Changing a minibinder against Tilletia Mediator subunit 31

The starting design is a 79-residue minibinder that rests its third and fourth helices against a mostly helical surface of its target, Mediator of RNA polymerase II transcription subunit 31 from Tilletia. Nothing here has been measured at the bench: structures and effects on binding alike are computed.

Target sequence: MSAPLPLPLPASSPTPPTPAEREANQTRFSTELEFVSALSSPAYLASLAQRGVLHDARFVRYLHYLAQHWRTPEYARFVRYPAGLTMLGYLLEEDFRGAVGAEGWEEMARNKMVGHWATWRTASSSS

Starting binder: MSEEEERVEAIKEYLEEGKGEEEILRILREIKRRGGSDEEIENVLFDAFPLLLLNGASAEQLYKALDRIDELPEEVENE

This is the structural model for those sequences.
């Protein structure tokens, strides 16, 4: 019985992971977990928008990479606050990435959990 | 031999020591110069993003560095 690696290795790897590979995998796991957890903070999300990263295609691919692993039950169990995973899912949508950068979004999200951003967007457009 | 894994580990070590964007660019340019794939470059970026962003690095500086990644290096530090 062996402990599973925190993150999957490439399926085409024919050899067992070396000690260095295991250590690197554990470091990546811890770093990604911290980042995903930070997404639960409206202030942090707004800061990402202010840094301009949310519109870079390379970073958007990174968000999809994170979602492929961290939103599964196997990895989600390590996330202390599920709001980070909810935000990660919303960040996959271009409209949400644009909304995070809008003035007033942080205050709205802080006052009410972002789980209703779709309602906020619909109300803005349908009135 | 896992050259890619050595590079990833070196990046993480440098980022954890606060060495920042210029070391990322050096590694990415080396991969590109030797004909490495876009996937190799992406793996380096995936290791760098959370460390830079959690440490308050400016995404604009990261973007400026990434936009320069296609430029030919002025010098190569090989023996």
């Amino acid at each position: 019985m062996s402990a599973p690696l925190p993150l999957p290795l490439p399926a085409s790897s024919p050899t067992p992971p070396t000690p260095a590979e295991r250590e690197a995998n554990q470091t990546r796991f811890s770093t990604e977990l911290e980042f995903v957890s930070a997404l639960s903070s409206p202030a942090y999300l707004a800061s990402l928008a202010q840094r301009g990263v949310l519109h870079d295609a390379r970073f958007v691919r990174y968000l999809h990479y994170l979602a492929q692993h961290w939103r599964t039950p196997e990895y989600a169990r390590f996330v202390r606050y599920p709001a980070g995973l909810t935000m990660l899912g919303y960040l996959l949508e271009e409209d949400f990435r644009g909304a995070v950068g809008a003035e007033g979004w942080e205050e709205m999200a802080r006052n009410k959990m972002v789980g209703h951003w779709a309602t906020w967007r619909t109300a803005s457009s349908s009135s | 031999m896992s050259e890619e894994e050595e590079r990833v580990e070196a990046i993480k070590e440098y980022l954890e020591e606060g060495k920042g964007e210029e070391e990322i660019l050096r590694i990415l340019r080396e991969i590109k110069r030797r004909g490495g794939s876009d996937e190799e470059i992406e793996n380096v970026l995936f290791d760098a993003f959370p460390l830079l962003l959690l440490n308050g690095a400016s995404a604009e500086q990261l973007y400026k560095a990434l936009d320069r990644i296609d430029e030919l290096p002025e010098e190569v530090e090989n023996e």

On binder helix 3, Phe46, Phe49, Pro50, Leu53 and Leu54 cover a largely aromatic patch that includes the target's Phe35, Leu48, Phe59, Tyr62 and Tyr65. Helix 4 adds Ala59, Tyr63 and Leu66. Around these, binder Glu42, Asp47 and Asp67 form salt bridges with target Arg61, Arg28 and Arg58, respectively. Each step is made on the best design so far, the incumbent, and compared with it. All changes are to the binder.

What does Phe46Tyr do? Phe46 lies against target Arg61, Tyr62 and Tyr65, and tyrosine adds a hydroxyl to its ring.

Result: The variant scores below the starting design, which stays. Its placement on the target is uncertain, but one possibility is that the hydroxyl is crowded or lacks a hydrogen-bond partner.

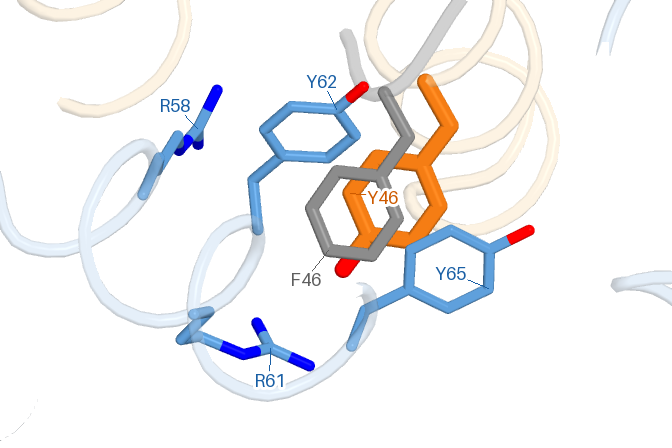
Phe46Tyr beside target Arg58, Arg61, Tyr62 and Tyr65, with the old side chain gray, the new one orange and target residues blue. Only one of the repeated predictions is pictured each time, with dashes for its possible hydrogen bonds; the discussion ignores those that don't recur across predictions.

How do Lys12Pro and Tyr63Glu fare together? Lys12, in helix 1, grazes target Thr27, while Tyr63 leans on target Val53 and Asp56.

Result: The pair is predicted to be harmful and is dropped. No reliable binding arrangement emerges. Proline may disrupt helix 1, and glutamate replaces a ring with a negative charge near target Asp56, so either could be responsible.

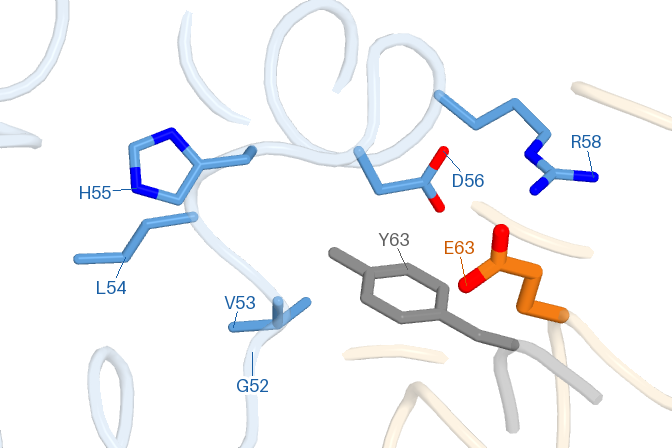
Tyr63Glu, overlaid on the earlier pose, with target Gly52 through Asp56 and Arg58.

What about Asn43His? Asn43, on helix 3, only brushes target Arg28.

Result: The variant scores about level with the incumbent and is not kept. His43 makes no lasting contact with the target, which suggests that little depends on this side chain.

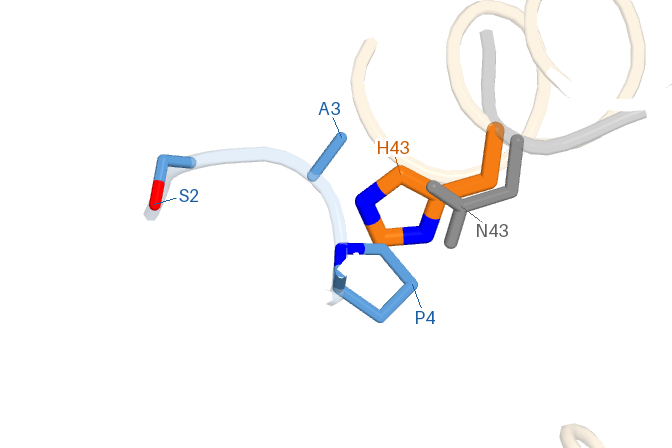
Asn43His with target Ser2, Ala3 and Pro4.

Does Glu16Gln make a difference? It removes the charge from a loop residue that has no consistent contact with the target.

Result: The change is predicted to be harmless, and the starting design remains the incumbent. Gln16 is just as uninvolved. Elsewhere, the salt bridge from binder Asp67 to target Arg58 disappears, hinting that this particular pairing is dispensable.

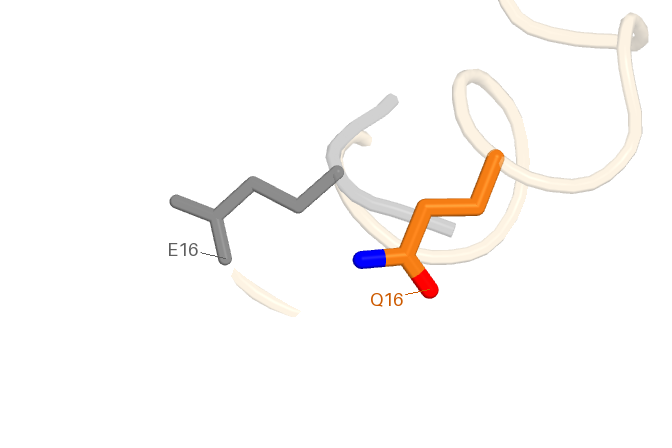
Glu16Gln, with the old binder overlaid on the new pose and no target residue near enough to draw.

What happens with Leu53Phe and Tyr63Phe? Leu53 sits against target Phe35, Leu48 and Phe59, with backbone hydrogen bonds to target Tyr44 and Arg51. Tyr63 rests on target Val53 and Asp56.

Result: The pair comes out ahead in the prediction and becomes the incumbent. Phe53 keeps the hydrogen bonds and trades contact with target Phe35 for target Val53. Phe63 keeps its neighbours and adds a backbone hydrogen bond to target Arg58, which also gains a salt bridge from binder Asp70. A larger side chain at 53 and a less polar ring at 63 may both suit this greasy surface, though their contributions cannot be separated.

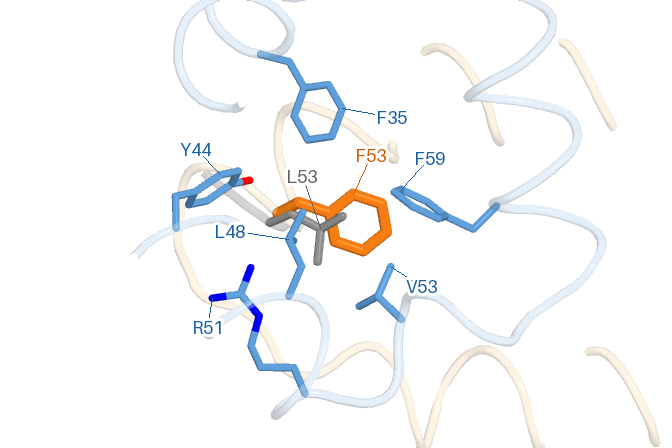
Leu53Phe among target Phe35, Tyr44, Leu48, Arg51, Val53 and Phe59.

What is the effect of Leu66Asp? Leu66, on helix 4, lies along target Arg58, and aspartate puts a negative charge there.

Result: It scores far below the incumbent and is discarded, with no dependable placement on the target. Arginine has a hydrocarbon stem as well as a charged tip. With binder Asp67 and Asp70 already available for the charge, leucine's nonpolar packing is probably worth more than another acid.

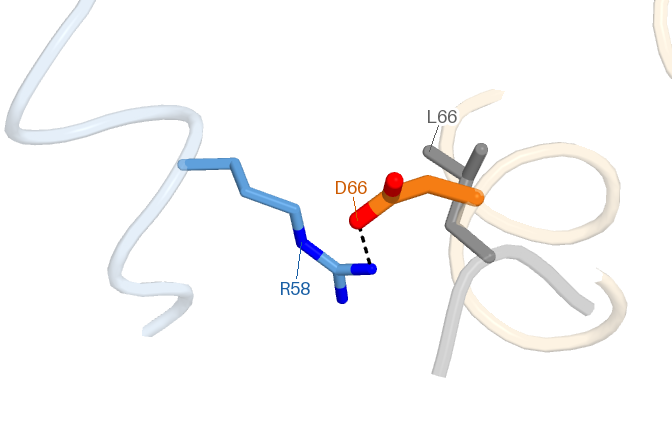
Leu66Asp next to target Arg58.

How does Asn43His behave on the present incumbent? Here Asn43 forms a hydrogen bond with target Arg28.

Result: The prediction is essentially unchanged, so the incumbent stays. His43 gives up the hydrogen bond and just skims target Pro10. That bond seems to add little, perhaps because water can take its place.

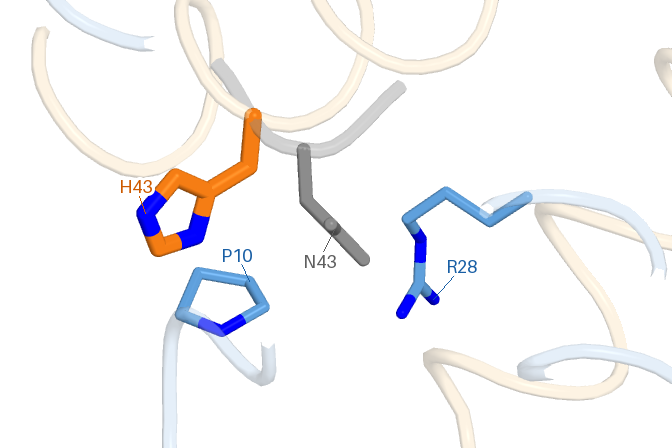
Asn43His with target Pro10 and Arg28.

What comes of Phe46Leu with Phe53Tyr? Phe46 now contacts target Tyr62 and Tyr65. Phe53 nestles against target Leu48, Val53 and Phe59, alongside its backbone hydrogen bonds.

Result: This variant comes out far behind in the prediction and is set aside. Its contacts cannot be read with confidence. Leucine removes a ring from beside the target's tyrosines, and Tyr53 would bring a hydroxyl into nonpolar surroundings; either might account for the loss.

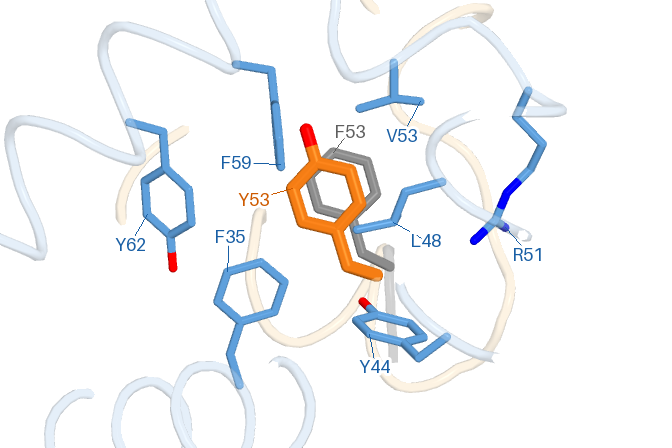
Phe53Tyr among target Phe35, Tyr44, Leu48, Arg51, Val53, Phe59 and Tyr62.

And Phe53Asn on its own? A small polar amide replaces the ring that meets target Leu48, Val53 and Phe59.

Result: The change is predicted to be very harmful, and Phe53 stays. The binder no longer has a well-defined position. Since both leucine and phenylalanine sit against this patch in earlier designs, the likely requirement is hydrophobic bulk, which asparagine lacks.

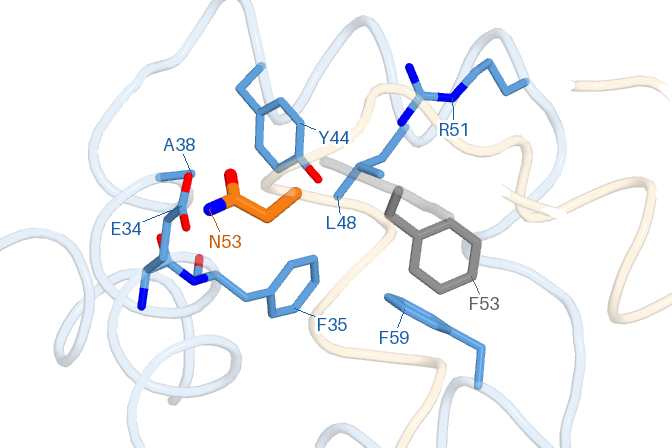
Phe53Asn, overlaid on the earlier pose, with target Glu34, Phe35, Ala38, Tyr44, Leu48, Arg51 and Phe59.

Where do Phe46Met and Phe49Glu lead? Phe46 touches target Tyr62 and Tyr65, and Phe49, a helical turn along, touches target Arg58, Phe59 and Tyr62.

Result: Together they score far below the incumbent, and neither is kept. The modelled complex is too uncertain to interpret. Burying glutamate among aromatic rings is plausibly costly even with an arginine nearby, and losing the ring at 46 may add to that.

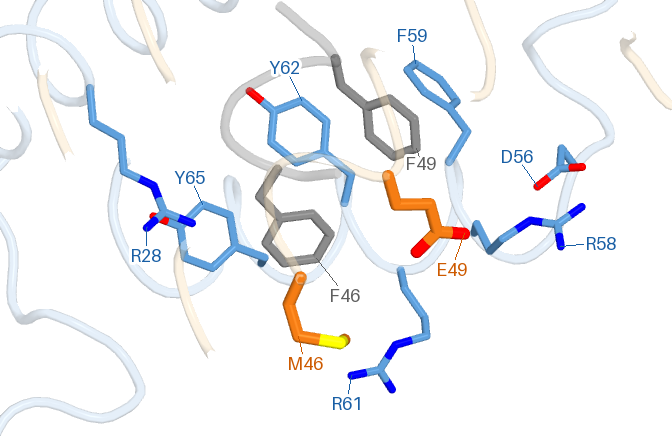
Phe46Met and Phe49Glu, overlaid on the earlier pose, with target Arg28, Asp56, Arg58, Phe59, Arg61, Tyr62 and Tyr65.

What does Glu42Ala do? Glu42, on helix 3, forms a salt bridge with target Arg61, and alanine trims it to a methyl group.

Result: The prediction puts the variant far behind, so the incumbent holds. No trustworthy pose is found. As this is a lone change, it suggests that the salt bridge is an important anchor.

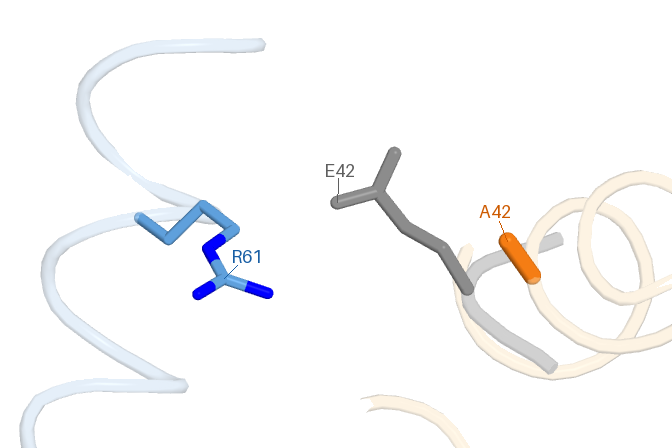
Glu42Ala beside target Arg61.

How about Glu39Asp with Phe46Met? Glu39, on helix 3, makes glancing contact with target Ala11, and Phe46 rests on target Tyr62 and Tyr65.

Result: The combination is predicted to be strongly harmful and is dropped. Where it would sit is unclear. Methionine is the likelier cause, because it replaces a well-packed ring while aspartate merely shortens a peripheral acid, but neither change is tested alone.

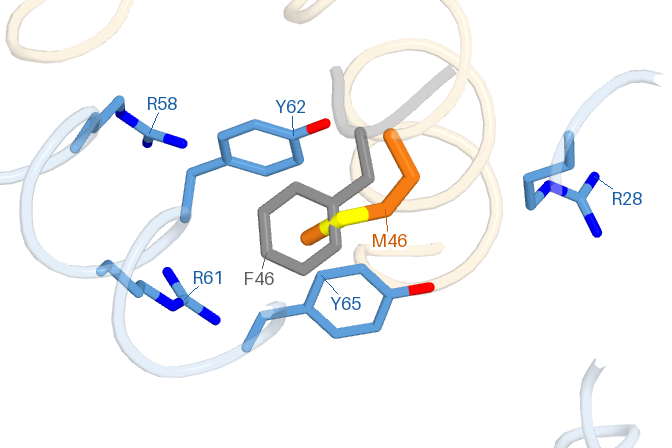
Phe46Met with target Arg28, Arg58, Arg61, Tyr62 and Tyr65.

What follows from Glu42Arg? It reverses the charge of the residue paired with target Arg61.

Result: The variant scores far below the incumbent, and Glu42 is retained. There is no convincing docked arrangement. Arginine would face another positive charge, but alanine also does badly here, so losing the acid may be explanation enough.

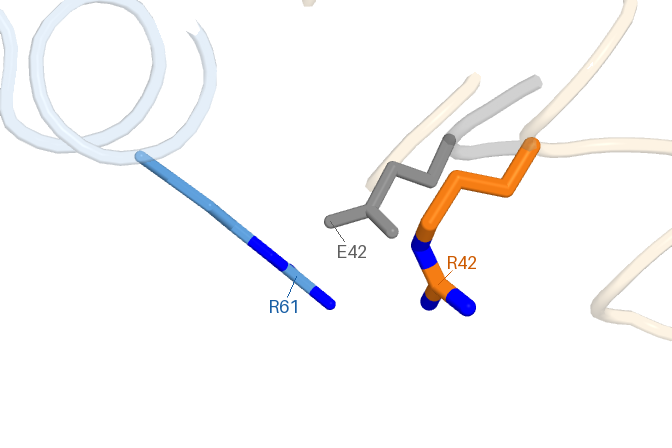
Glu42Arg beside target Arg61.

How do Glu39Phe and Phe63Tyr turn out? Glu39 is just within reach of target Ala11. Phe63, which returns to its original identity, lies on target Val53 and Asp56 and has a backbone hydrogen bond to target Arg58.

Result: They come out far behind in the prediction and are not carried forward. With the pose in doubt, contacts do not explain why. The starting design accommodates Tyr63, so the restored hydroxyl cannot simply be assumed to cause the whole loss.

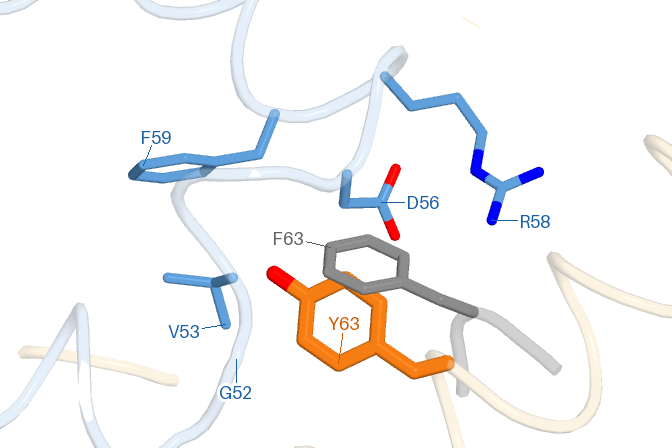
Phe63Tyr with target Gly52, Val53, Asp56, Arg58 and Phe59.

What do Glu4Tyr and Asp70Glu do together? Glu4, in helix 1, has no regular partner on the target. Asp70, in helix 4, forms a salt bridge with target Arg58.

Result: The pair is predicted to be helpful and becomes the incumbent. Tyr4 settles against target Ala24, Thr27 and Arg28, while the longer Glu70 keeps the salt bridge and also lies against target Arg58. Binder Arg7 ends up near target Arg28, a potentially repulsive pairing. Added packing at either changed position may explain the gain.

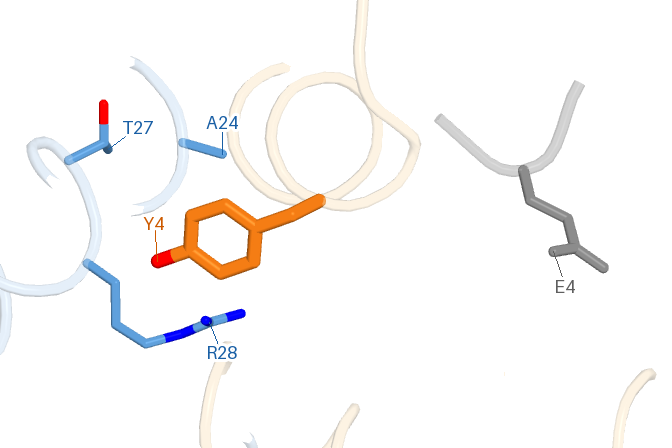
Glu4Tyr, with the old binder overlaid on the new pose, beside target Ala24, Thr27 and Arg28.

What about Glu42Lys with Ala59Phe? Glu42 pairs with target Arg61, and Ala59, near the start of helix 4, now touches target Arg51 and Val53.

Result: This variant scores far below the incumbent and is discarded. It finds no clear seat on the target. The other replacements of Glu42 suggest that lysine alone could do this, although a bulky ring at 59 might also clash.

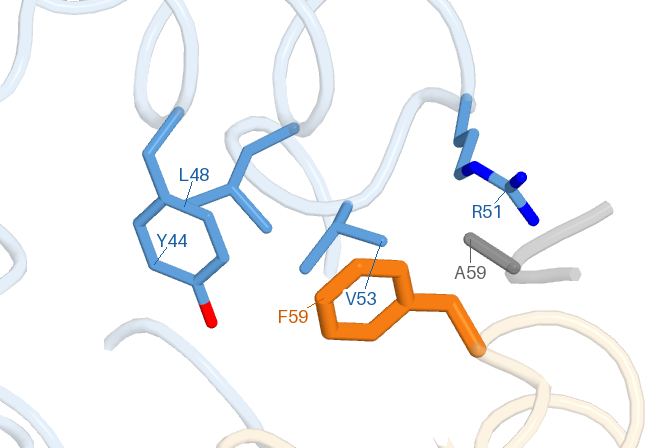
Ala59Phe with target Tyr44, Leu48, Arg51 and Val53.

How does Asp47His fare? Asp47, on helix 3, makes a salt bridge with target Arg28.

Result: It comes out behind in the prediction, and Asp47 stays. His47 hydrogen-bonds to target Arg28 and rests against it, and binder Arg7 is no longer close to that arginine. Apparently these do not make up for the lost charge pair.

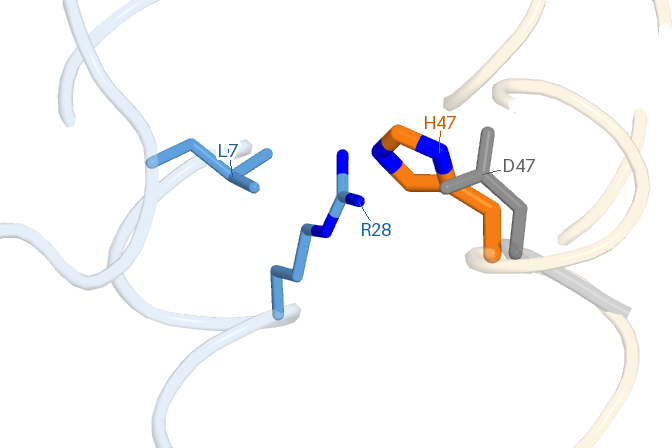
Asp47His with target Leu7 and Arg28.

What happens with Ala59Gly? It removes the methyl group of a residue that touches target Arg51 and Val53.

Result: The variant scores above the incumbent and replaces it. Binder Gly59 and Glu60 both form backbone-to-backbone hydrogen bonds with target Arg51. Binder Glu70 stops packing against target Arg58 but keeps its salt bridge. Glycine usually costs a helix some stability, but here it probably lets the two backbones draw closer.

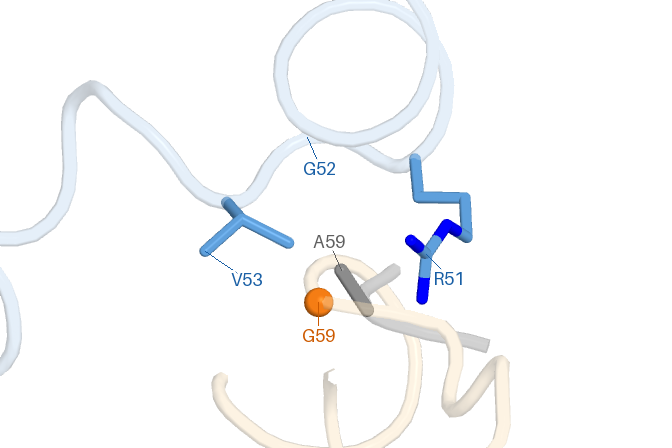
Ala59Gly beside target Arg51, Gly52 and Val53.

That design is the best overall. It carries Glu4Tyr, Leu53Phe, Ala59Gly, Tyr63Phe and Asp70Glu, scores far above the start, and has a confidently predicted interface.

Final binder: MSEYEERVEAIKEYLEEGKGEEEILRILREIKRRGGSDEEIENVLFDAFPLLFLNGASGEQLFKALDRIEELPEEVENE

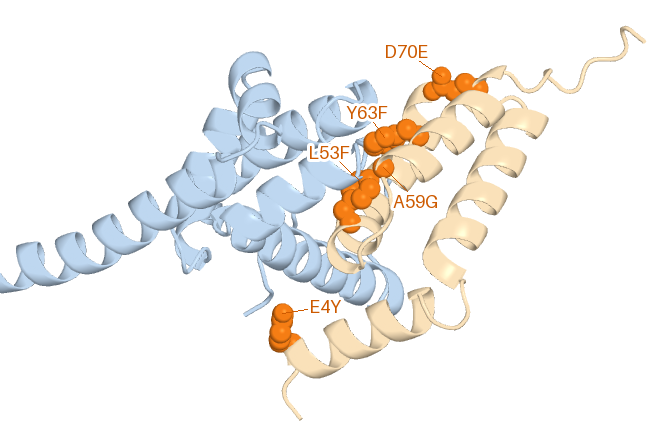
The whole final complex, with the target pale blue, the binder pale orange and the side chains that differ from the start as orange spheres.

For this target, the predictions favor a hydrophobic face on binder helix 3. Phe46 and Phe49 gather around target Tyr62, Pro50 and Leu54 cover target Phe35, and Phe53 meets target Leu48, Val53 and Phe59. On helix 4 they favor leucine at 66 against target Arg58, and glycine at 59, where the backbone can reach target Arg51. Phe53, Phe63, Glu70 and Tyr4 all arrive in paired changes, so their individual value is less certain, and Tyr4 is not among the final interface contacts.

Around that face, the predictions favor acids opposite the target's arginines, especially binder Glu42 for Arg61 and binder Asp47 for Arg28, with binder Asp67 and Glu70 serving Arg58. Binder positions 16 and 43 tolerate the changes tried. The things to avoid are losing the acid at 42 or 47, adding a hydroxyl to Phe46 or probably removing its ring, and putting small polar or charged side chains at the packing positions 53 and 66, and probably 49.